User: The target is an ABM domain-containing protein from Nitrososphaeria: MKKNLTHIRFVKHNRVYYQKQAKRAEAVKLLLEFFSRIEGKVKGMRGYAIMDGIEDQEYESIILTFWENKEDMDTFYKPDNKLLTDLVERLKPLFEQMPRRESYSMIEFKV

The starting antibody Fv, numbered sequentially along each chain, is: VH: QVQLQESGPGLVAPSQSLSITCTVSGFTFKRYTDNWVRQPPGKGLEWLGMIQDNGKISYNSALKSRLSISKDNSKSQVFLKMNSLHTDDTARYYCARFASFKKHYWGQGTTLTVSS VL: DIVLTQSPASLSASVGETVTITCRASGNIAGFLAWYQQKQGKSPQLLVYYASKLADGVPSRFSGSGSGTQYSLKINSLQPEDFGSYYCQHLTDTSLTFGGGTKLEIK

A model of the two together, with the target as the first chain:
Amino acid sequence: MKKNLTHIRFVKHNRVYYQKQAKRAEAVKLLLEFFSRIEGKVKGMRGYAIMDGIEDQEYESIILTFWENKEDMDTFYKPDNKLLTDLVERLKPLFEQMPRRESYSMIEFKV
Amino acid sequence: QVQLQESGPGLVAPSQSLSITCTVSGFTFKRYTDNWVRQPPGKGLEWLGMIQDNGKISYNSALKSRLSISKDNSKSQVFLKMNSLHTDDTARYYCARFASFKKHYWGQGTTLTVSS
Amino acid sequence: DIVLTQSPASLSASVGETVTITCRASGNIAGFLAWYQQKQGKSPQLLVYYASKLADGVPSRFSGSGSGTQYSLKINSLQPEDFGSYYCQHLTDTSLTFGGGTKLEIK
């Protein structure tokens, strides 16, 4: 993440809705396992963030993936990408609603 | 109780435009998607488009050039507009709110007849 | 976009029989499939979500199954109130797709 901060140009925002707090906890475990397994193996991916909602959003999470270019981001999220669809099949029993995905262009990222 | 009710013109001439209003009452969930679906007489269900609680809109690609969906949160209303009507647009038009995979709320539908 | 191909288009069966309706998706939908029942002159009603979970109040003679691209709805021991139309349905954050429907007629 730190080495590539200047190379983040695009962000995929994934909002996920869980049935309850315990299901969100299960999902976070699966997501951490997934990102650990794919580390350094996805072209164009510069990092990720997993954020749990607080207060009146306690059954929600946001997963950000950070990308150098739009083309590699779009390729990862294609419906025929088995790597991602296998993850979604494992997470599916935990969801309350269909996840929502949005794409963003990074204007500035400063730490 | 969550209730959805469609209101539309009933009979419209070809080449004119359709406007249908869906009025939602009762408790609503924070996250939901409102859908427009039509059903020609004796035929199946056809999705027209959706609008999310955050205002994001998606359309059936085959009909996108003729469709417009909008909403007014202050009145709890969702709107469908369809331009350049044809006789094969004759159908029952439904609005439906989906709050989760198992919480689906449908209106009764309103019939549109397109006839010269 | 995902296309759902439903079969058969129509089906006749007697009370007490068991029937199966199938739905094939043009791509992997990971079990995000619902089944609806629609009786004549009424709005569609949810029967099954997540491919296999029964909606509230749905009799246990209904069951859904499948994964990937292949799904089915089974109705055991048909009752007179089961006739009508059945639709499979897939929902994403940007689309809603219905199968072509199956008209179930009781002999």

Reply: All structures and binding outcomes here are computed predictions, not measurements.

User: Would you expect heavy-chain arginine 31 to glycine and light-chain asparagine 28 to leucine to loosen the hold?

Reply: The starting design has no reliable placement, so its contacts are unknown. The predicted hold tightens greatly, making this the working design. Heavy-chain Gly31 hydrogen-bonds through its backbone to target Arg100, and light-chain Leu28 rests against target Pro79 and Asp80. Either backbone flexibility or nonpolar packing could help.

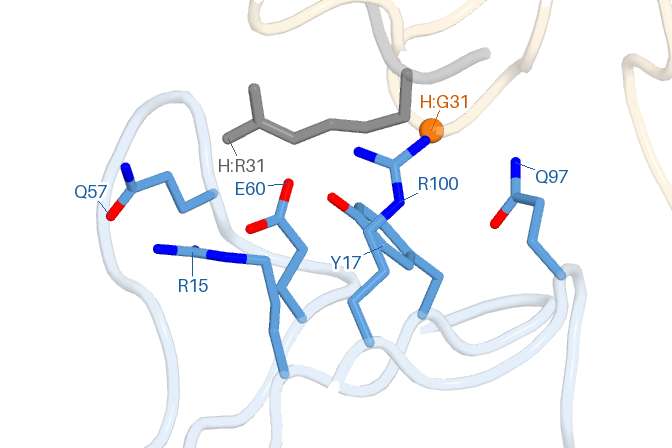
Heavy-chain arginine 31 to glycine, old side chain gray and new residue orange, with target residues including Tyr17, Glu60 and Arg100 in blue. Throughout, dashed lines are the polar contacts of just the one model drawn; the discussion ignores those that don't recur across predictions.

User: Would skipping heavy-chain glycine 31 to serine with light-chain tyrosine 50 to arginine mean missing a better binder?

Reply: The glycine bonds to target Arg100; the tyrosine lies against target Lys92 and hydrogen-bonds to its backbone. Predicted binding declines, so skip them. The serine bonds to target Gln97 and Arg100, and the arginine to the backbone of target Lys92, Pro93 and Phe95. However, heavy-chain Lys30 loses its salt bridge to target Glu60, perhaps outweighing those gains.

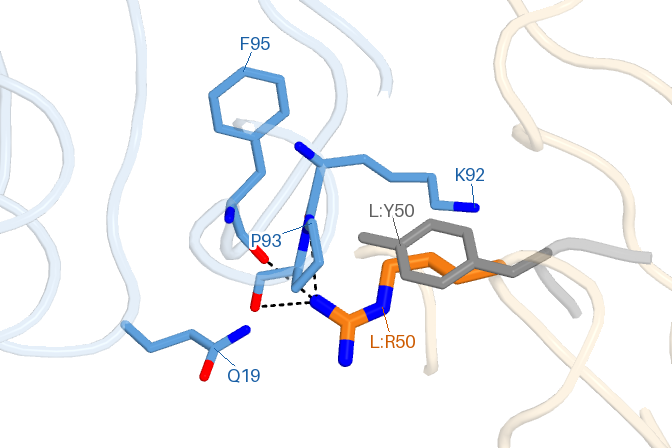
Light-chain tyrosine 50 to arginine, with target Lys92, Pro93 and Phe95.

User: Is heavy-chain glycine 31 to arginine with heavy-chain threonine 33 to phenylalanine an upgrade?

Reply: The glycine bonds to target Arg100, which the threonine only grazes. This is a predicted upgrade, and both mutations carry forward. The arginine contacts target Tyr17 and takes over the salt bridge to target Glu60. The phenylalanine covers target Met98 and Arg100, plausibly filling space threonine leaves open.

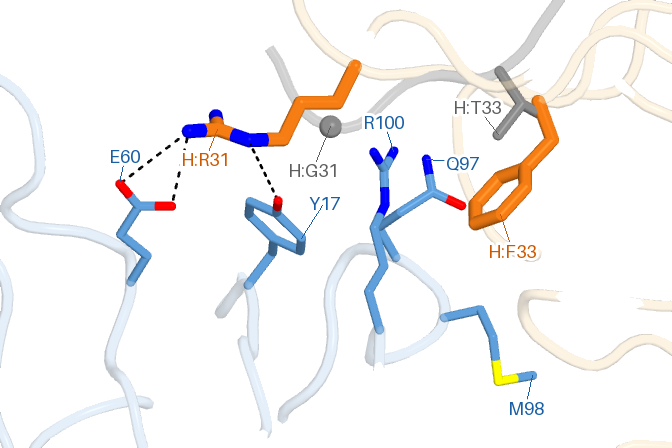
Heavy-chain glycine 31 to arginine and threonine 33 to phenylalanine, with target Glu60, Met98 and Arg100.

User: Tighter or looser after light-chain glycine 31 to asparagine and phenylalanine 32 to methionine?

Reply: The glycine's backbone bonds to target Glu89 and Lys92; the phenylalanine sits against target Val88, Lys92, Phe95 and Met98. Predicted binding is far looser, so the working design stands. No dependable complex emerges. Flexible methionine may replace the ring poorly, or asparagine may distort the loop.

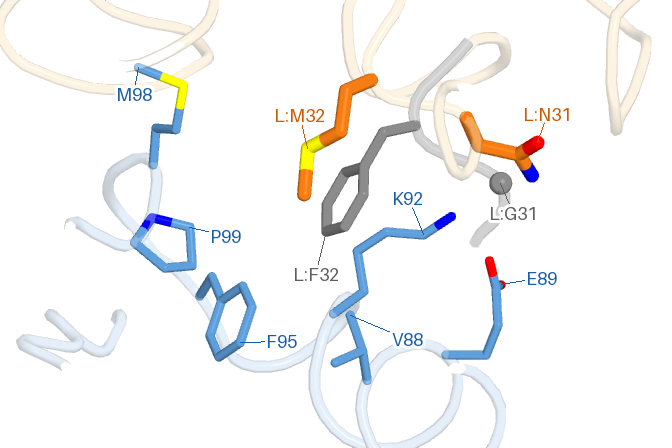
Light-chain glycine 31 to asparagine and phenylalanine 32 to methionine, with target Lys92, Phe95 and Met98.

User: Would heavy-chain phenylalanine 101 to isoleucine, plus light-chain alanine 30 to valine and leucine 91 to serine, loosen the hold?

Reply: The phenylalanine contacts target Glu96, Gln97 and Met98; the other two hardly reach the target. The modelled hold tightens, and all three are kept. The isoleucine reaches target Phe95 and pairs backbone to backbone with target Glu96, possibly because branched isoleucine favors an extended backbone. The valine meets target Pro79, while the serine only brushes target Met98.

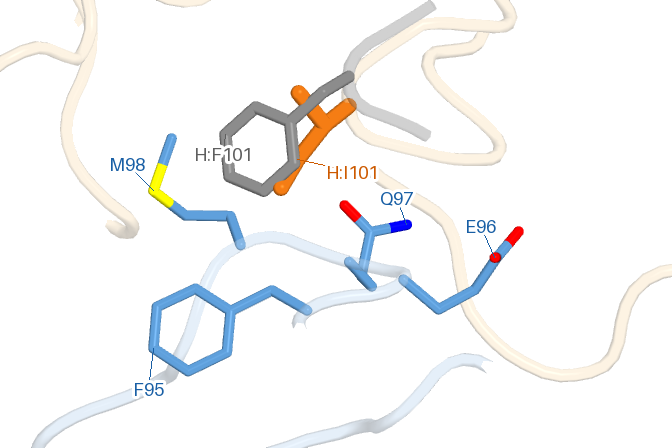
Heavy-chain phenylalanine 101 to isoleucine, with target Phe95 through Met98.

User: If I drop heavy-chain arginine 31 to lysine with light-chain leucine 28 to valine, do I miss a better binder?

Reply: The arginine engages target Tyr17, Glu60 and Gln97, near the like-charged target Arg15; the leucine touches target Pro79 and Asp80. Predicted binding is about the same, so the working design stays. The valine preserves the packing. The lysine loses the salt bridge but also the repulsion, which may balance out.

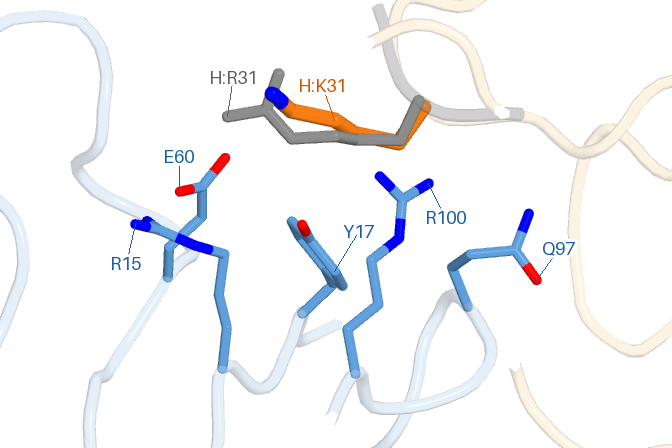
Heavy-chain arginine 31 to lysine, with target Arg15, Tyr17 and Glu60.

User: Are heavy-chain phenylalanine 33 to glutamine, lysine 56 to histidine and isoleucine 101 to threonine an upgrade?

Reply: The phenylalanine covers target Gln97, Met98 and Arg100, the lysine pairs with target Glu102, and the isoleucine lines target Phe95 through Gln97. This is a large predicted downgrade, and none is kept. The glutamine makes no lasting contact, the histidine trades a salt bridge for a hydrogen bond, and the threonine keeps its backbone bond but packs only against target Gln97. Lost nonpolar contact and charge pairing probably both matter.

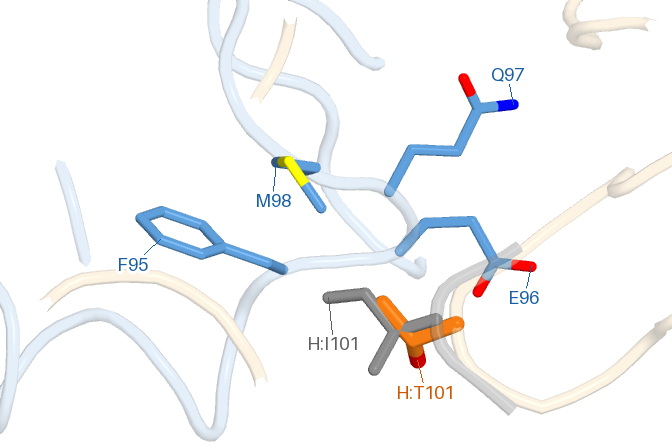
Heavy-chain isoleucine 101 to threonine, with target Phe95 through Met98.

User: Tighter or looser after heavy-chain arginine 31 to glycine and light-chain tyrosine 50 to isoleucine?

Reply: The arginine pairs with target Glu60 near target Arg15, and the tyrosine holds target Lys92. Predicted binding is tighter, and both join the working design. The glycine's backbone bonds to target Arg100, and the isoleucine meets target Pro93. Heavy-chain Lys30 reclaims target Glu60, perhaps providing the salt bridge without the repulsion.

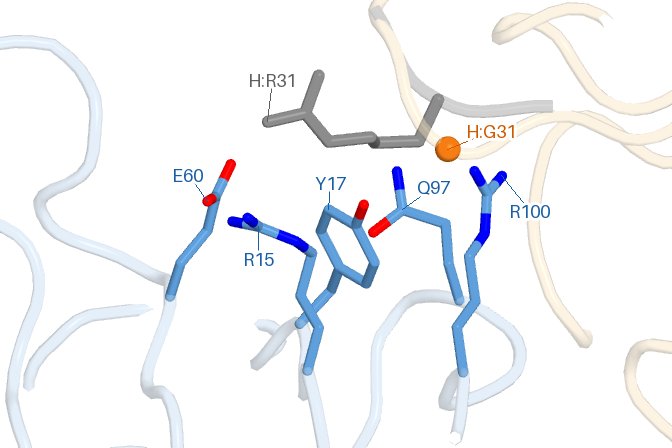
Heavy-chain arginine 31 to glycine, with target Arg15, Glu60 and Arg100.

User: Would you expect heavy-chain aspartate 53 to tyrosine, lysine 56 to tyrosine and serine 100 to asparagine to loosen the hold?

Reply: The aspartate and lysine form salt bridges with target Arg100 and Glu102 respectively; the serine touches target Glu96. The predicted hold loosens sharply, so these are discarded. The antibody has no convincing placement, plausibly because neutral tyrosines cannot replace those charge pairs, though the asparagine may contribute.

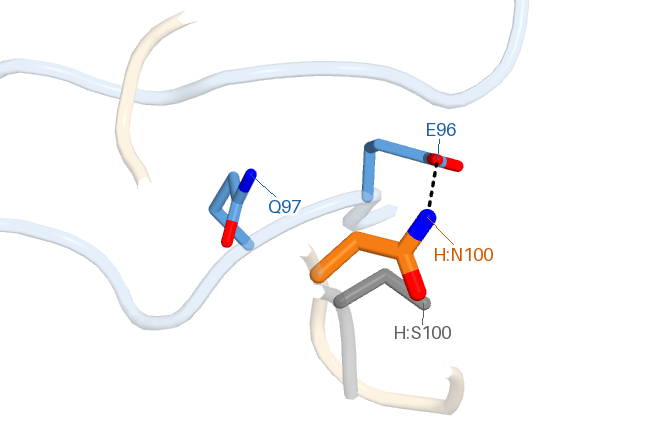
Heavy-chain serine 100 to asparagine, with target Glu96 and Gln97.

User: Would omitting light-chain leucine 28 to asparagine, phenylalanine 32 to tyrosine and aspartate 93 to asparagine mean missing a better binder?

Reply: The leucine touches target Pro79 and Asp80; the phenylalanine, target Lys92, Phe95, Met98 and Pro99; the aspartate, target Arg100 and Arg101. Predicted binding falls steeply, so omit them. Without a trustworthy complex the cause is uncertain, but polar groups at nonpolar contacts and a lost negative charge near arginines could both hurt.

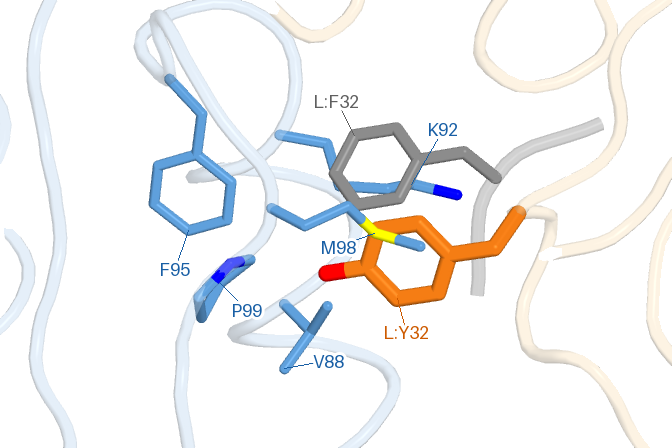
Light-chain phenylalanine 32 to tyrosine, with target Lys92, Phe95 and Met98.

User: Are light-chain leucine 28 to histidine, valine 30 to isoleucine and phenylalanine 32 to tyrosine an upgrade?

Reply: The leucine and valine share target Pro79, and the phenylalanine occupies the patch around target Phe95. The prediction is a major downgrade, leaving the working design unchanged. The histidine retains its neighbors and the isoleucine adds target Thr85, but the tyrosine loses target Phe95. Its hydroxyl may suit that patch poorly, although no trial isolates it.

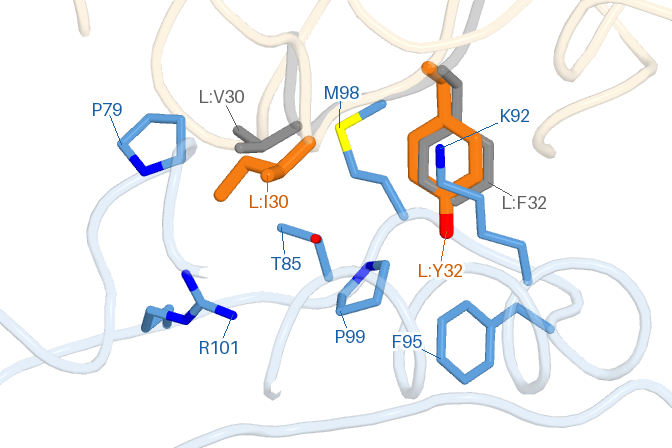
Light-chain phenylalanine 32 to tyrosine and valine 30 to isoleucine, with target Pro79, Thr85 and Phe95.

User: Tighter or looser after heavy-chain glycine 31 to arginine, plus light-chain leucine 28 to asparagine and valine 30 to alanine?

Reply: The glycine bonds to target Arg100, and both light-chain residues touch target Pro79. Computed binding is much looser, so none carries forward. The arginine replaces heavy-chain Lys30 at target Glu60. The asparagine shifts to target Thr85 and the alanine to target Val88 and Glu89, suggesting that uncovering the proline is costly.

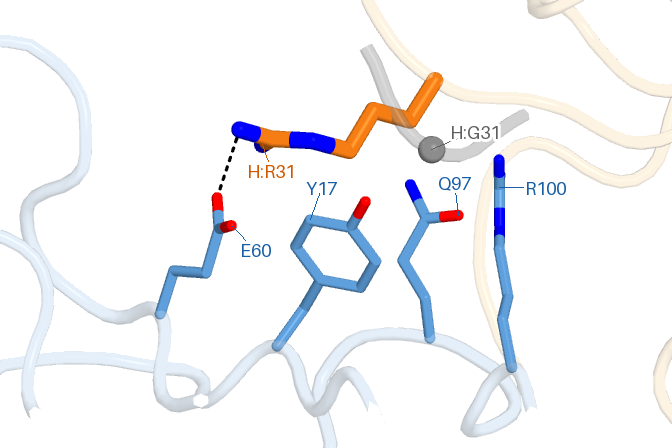
Heavy-chain glycine 31 to arginine, with target Tyr17, Glu60 and Gln97.

User: Would heavy-chain phenylalanine 33 to tyrosine, plus light-chain serine 91 to alanine and threonine 92 to asparagine, loosen the hold?

Reply: The phenylalanine lies against target Met98 and Arg100; the other two skim that methionine. The predicted hold tightens, and this becomes the working design. The tyrosine keeps the packing and adds a hydrogen bond to target Arg100, while the alanine settles against target Met98. Either could explain the gain; the asparagine remains peripheral.

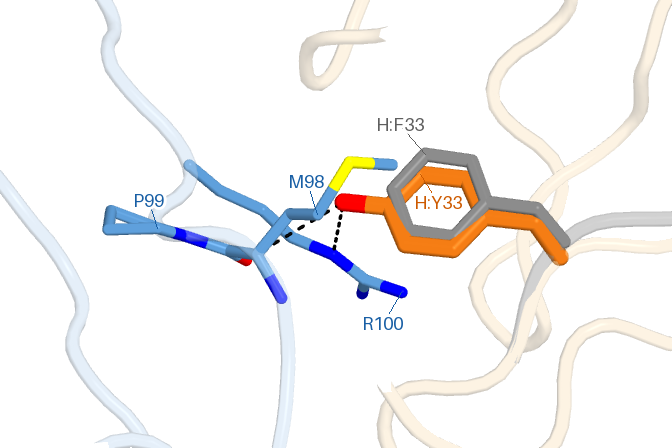
Heavy-chain phenylalanine 33 to tyrosine, with target Met98, Pro99 and Arg100.

User: If I drop heavy-chain glycine 31 to arginine and tyrosine 33 to glutamate, with light-chain asparagine 92 to aspartate, do I miss a better binder?

Reply: The glycine and tyrosine bond to target Arg100, and the tyrosine covers target Met98, which the asparagine grazes. Predicted binding declines greatly, so drop them. The glutamate pairs with target Arg100 but loses the ring's packing, and the aspartate stays marginal. The arginine reaches target Glu60 but approaches target Arg15 and Arg100. Repulsion and lost packing probably outweigh the salt bridges.

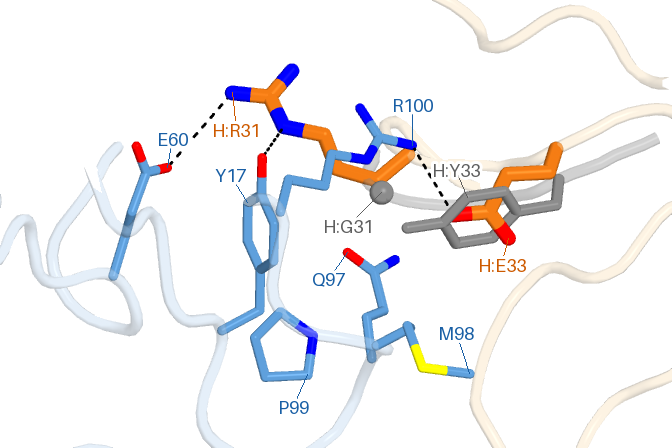
Heavy-chain glycine 31 to arginine and tyrosine 33 to glutamate, with target Glu60, Met98 and Arg100.

User: Are light-chain glycine 31 to valine and alanine 91 to methionine an upgrade?

Reply: The glycine's backbone bonds to target Lys92, and the alanine touches target Met98. They are a steep predicted downgrade and are not kept. Both contacts survive, but heavy-chain Ile101 loses target Met98 and light-chain Ile50 loses target Pro93. Extra bulk may displace neighbors, though the contacts hardly explain so large a decline.

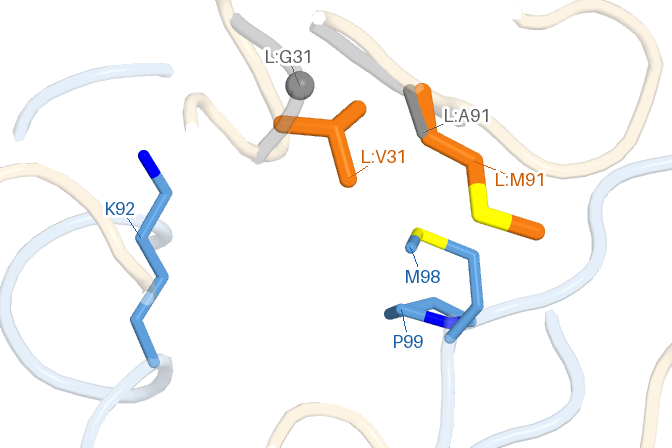
Light-chain glycine 31 to valine and alanine 91 to methionine, with target Lys92, Met98 and Pro99.

User: Which design is best overall, and what does this target want?

Reply: The thirteenth trial's design is best, with a confidently modelled interface and far better predicted binding than the start: VH: QVQLQESGPGLVAPSQSLSITCTVSGFTFKGYYDNWVRQPPGKGLEWLGMIQDNGKISYNSALKSRLSISKDNSKSQVFLKMNSLHTDDTARYYCARFASIKKHYWGQGTTLTVSS VL: DIVLTQSPASLSASVGETVTITCRASGLIVGFLAWYQQKQGKSPQLLVYIASKLADGVPSRFSGSGSGTQYSLKINSLQPEDFGSYYCQHANDTSLTFGGGTKLEIK

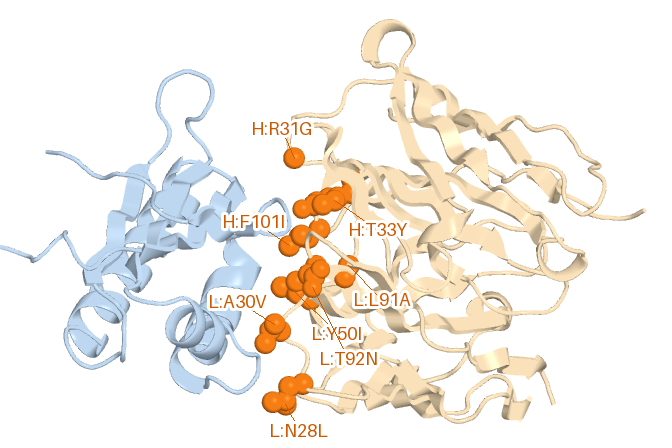
The final complex, target pale blue and antibody pale orange, with side chains that differ from the start as orange spheres.

The predictions favor nonpolar packing around target Phe95 and Met98, from heavy-chain Ile101, aromatic heavy-chain Tyr33 and light-chain Phe32, and small light-chain Ala91. Aliphatic light-chain Leu28 and Val30 cover target Pro79, while light-chain Ile50 covers target Lys92 and Pro93.

They also favor complementary charges: heavy-chain Lys30, Asp53 and Lys56 opposite target Glu60, Arg100 and Glu102 respectively, and light-chain Asp93 beside target Arg100 and Arg101. Glycine at position 31 of each chain supplies backbone hydrogen bonds without bulk, although heavy-chain Arg31 fares well in some combinations.

Every trial combines mutations, so individual preferences remain inferences. The predictions argue against replacing light-chain Phe32, enlarging light-chain Gly31 and Ala91, removing the salt bridges, or putting polar side chains in place of light-chain Leu28, heavy-chain Ile101 or the ring at heavy-chain position 33.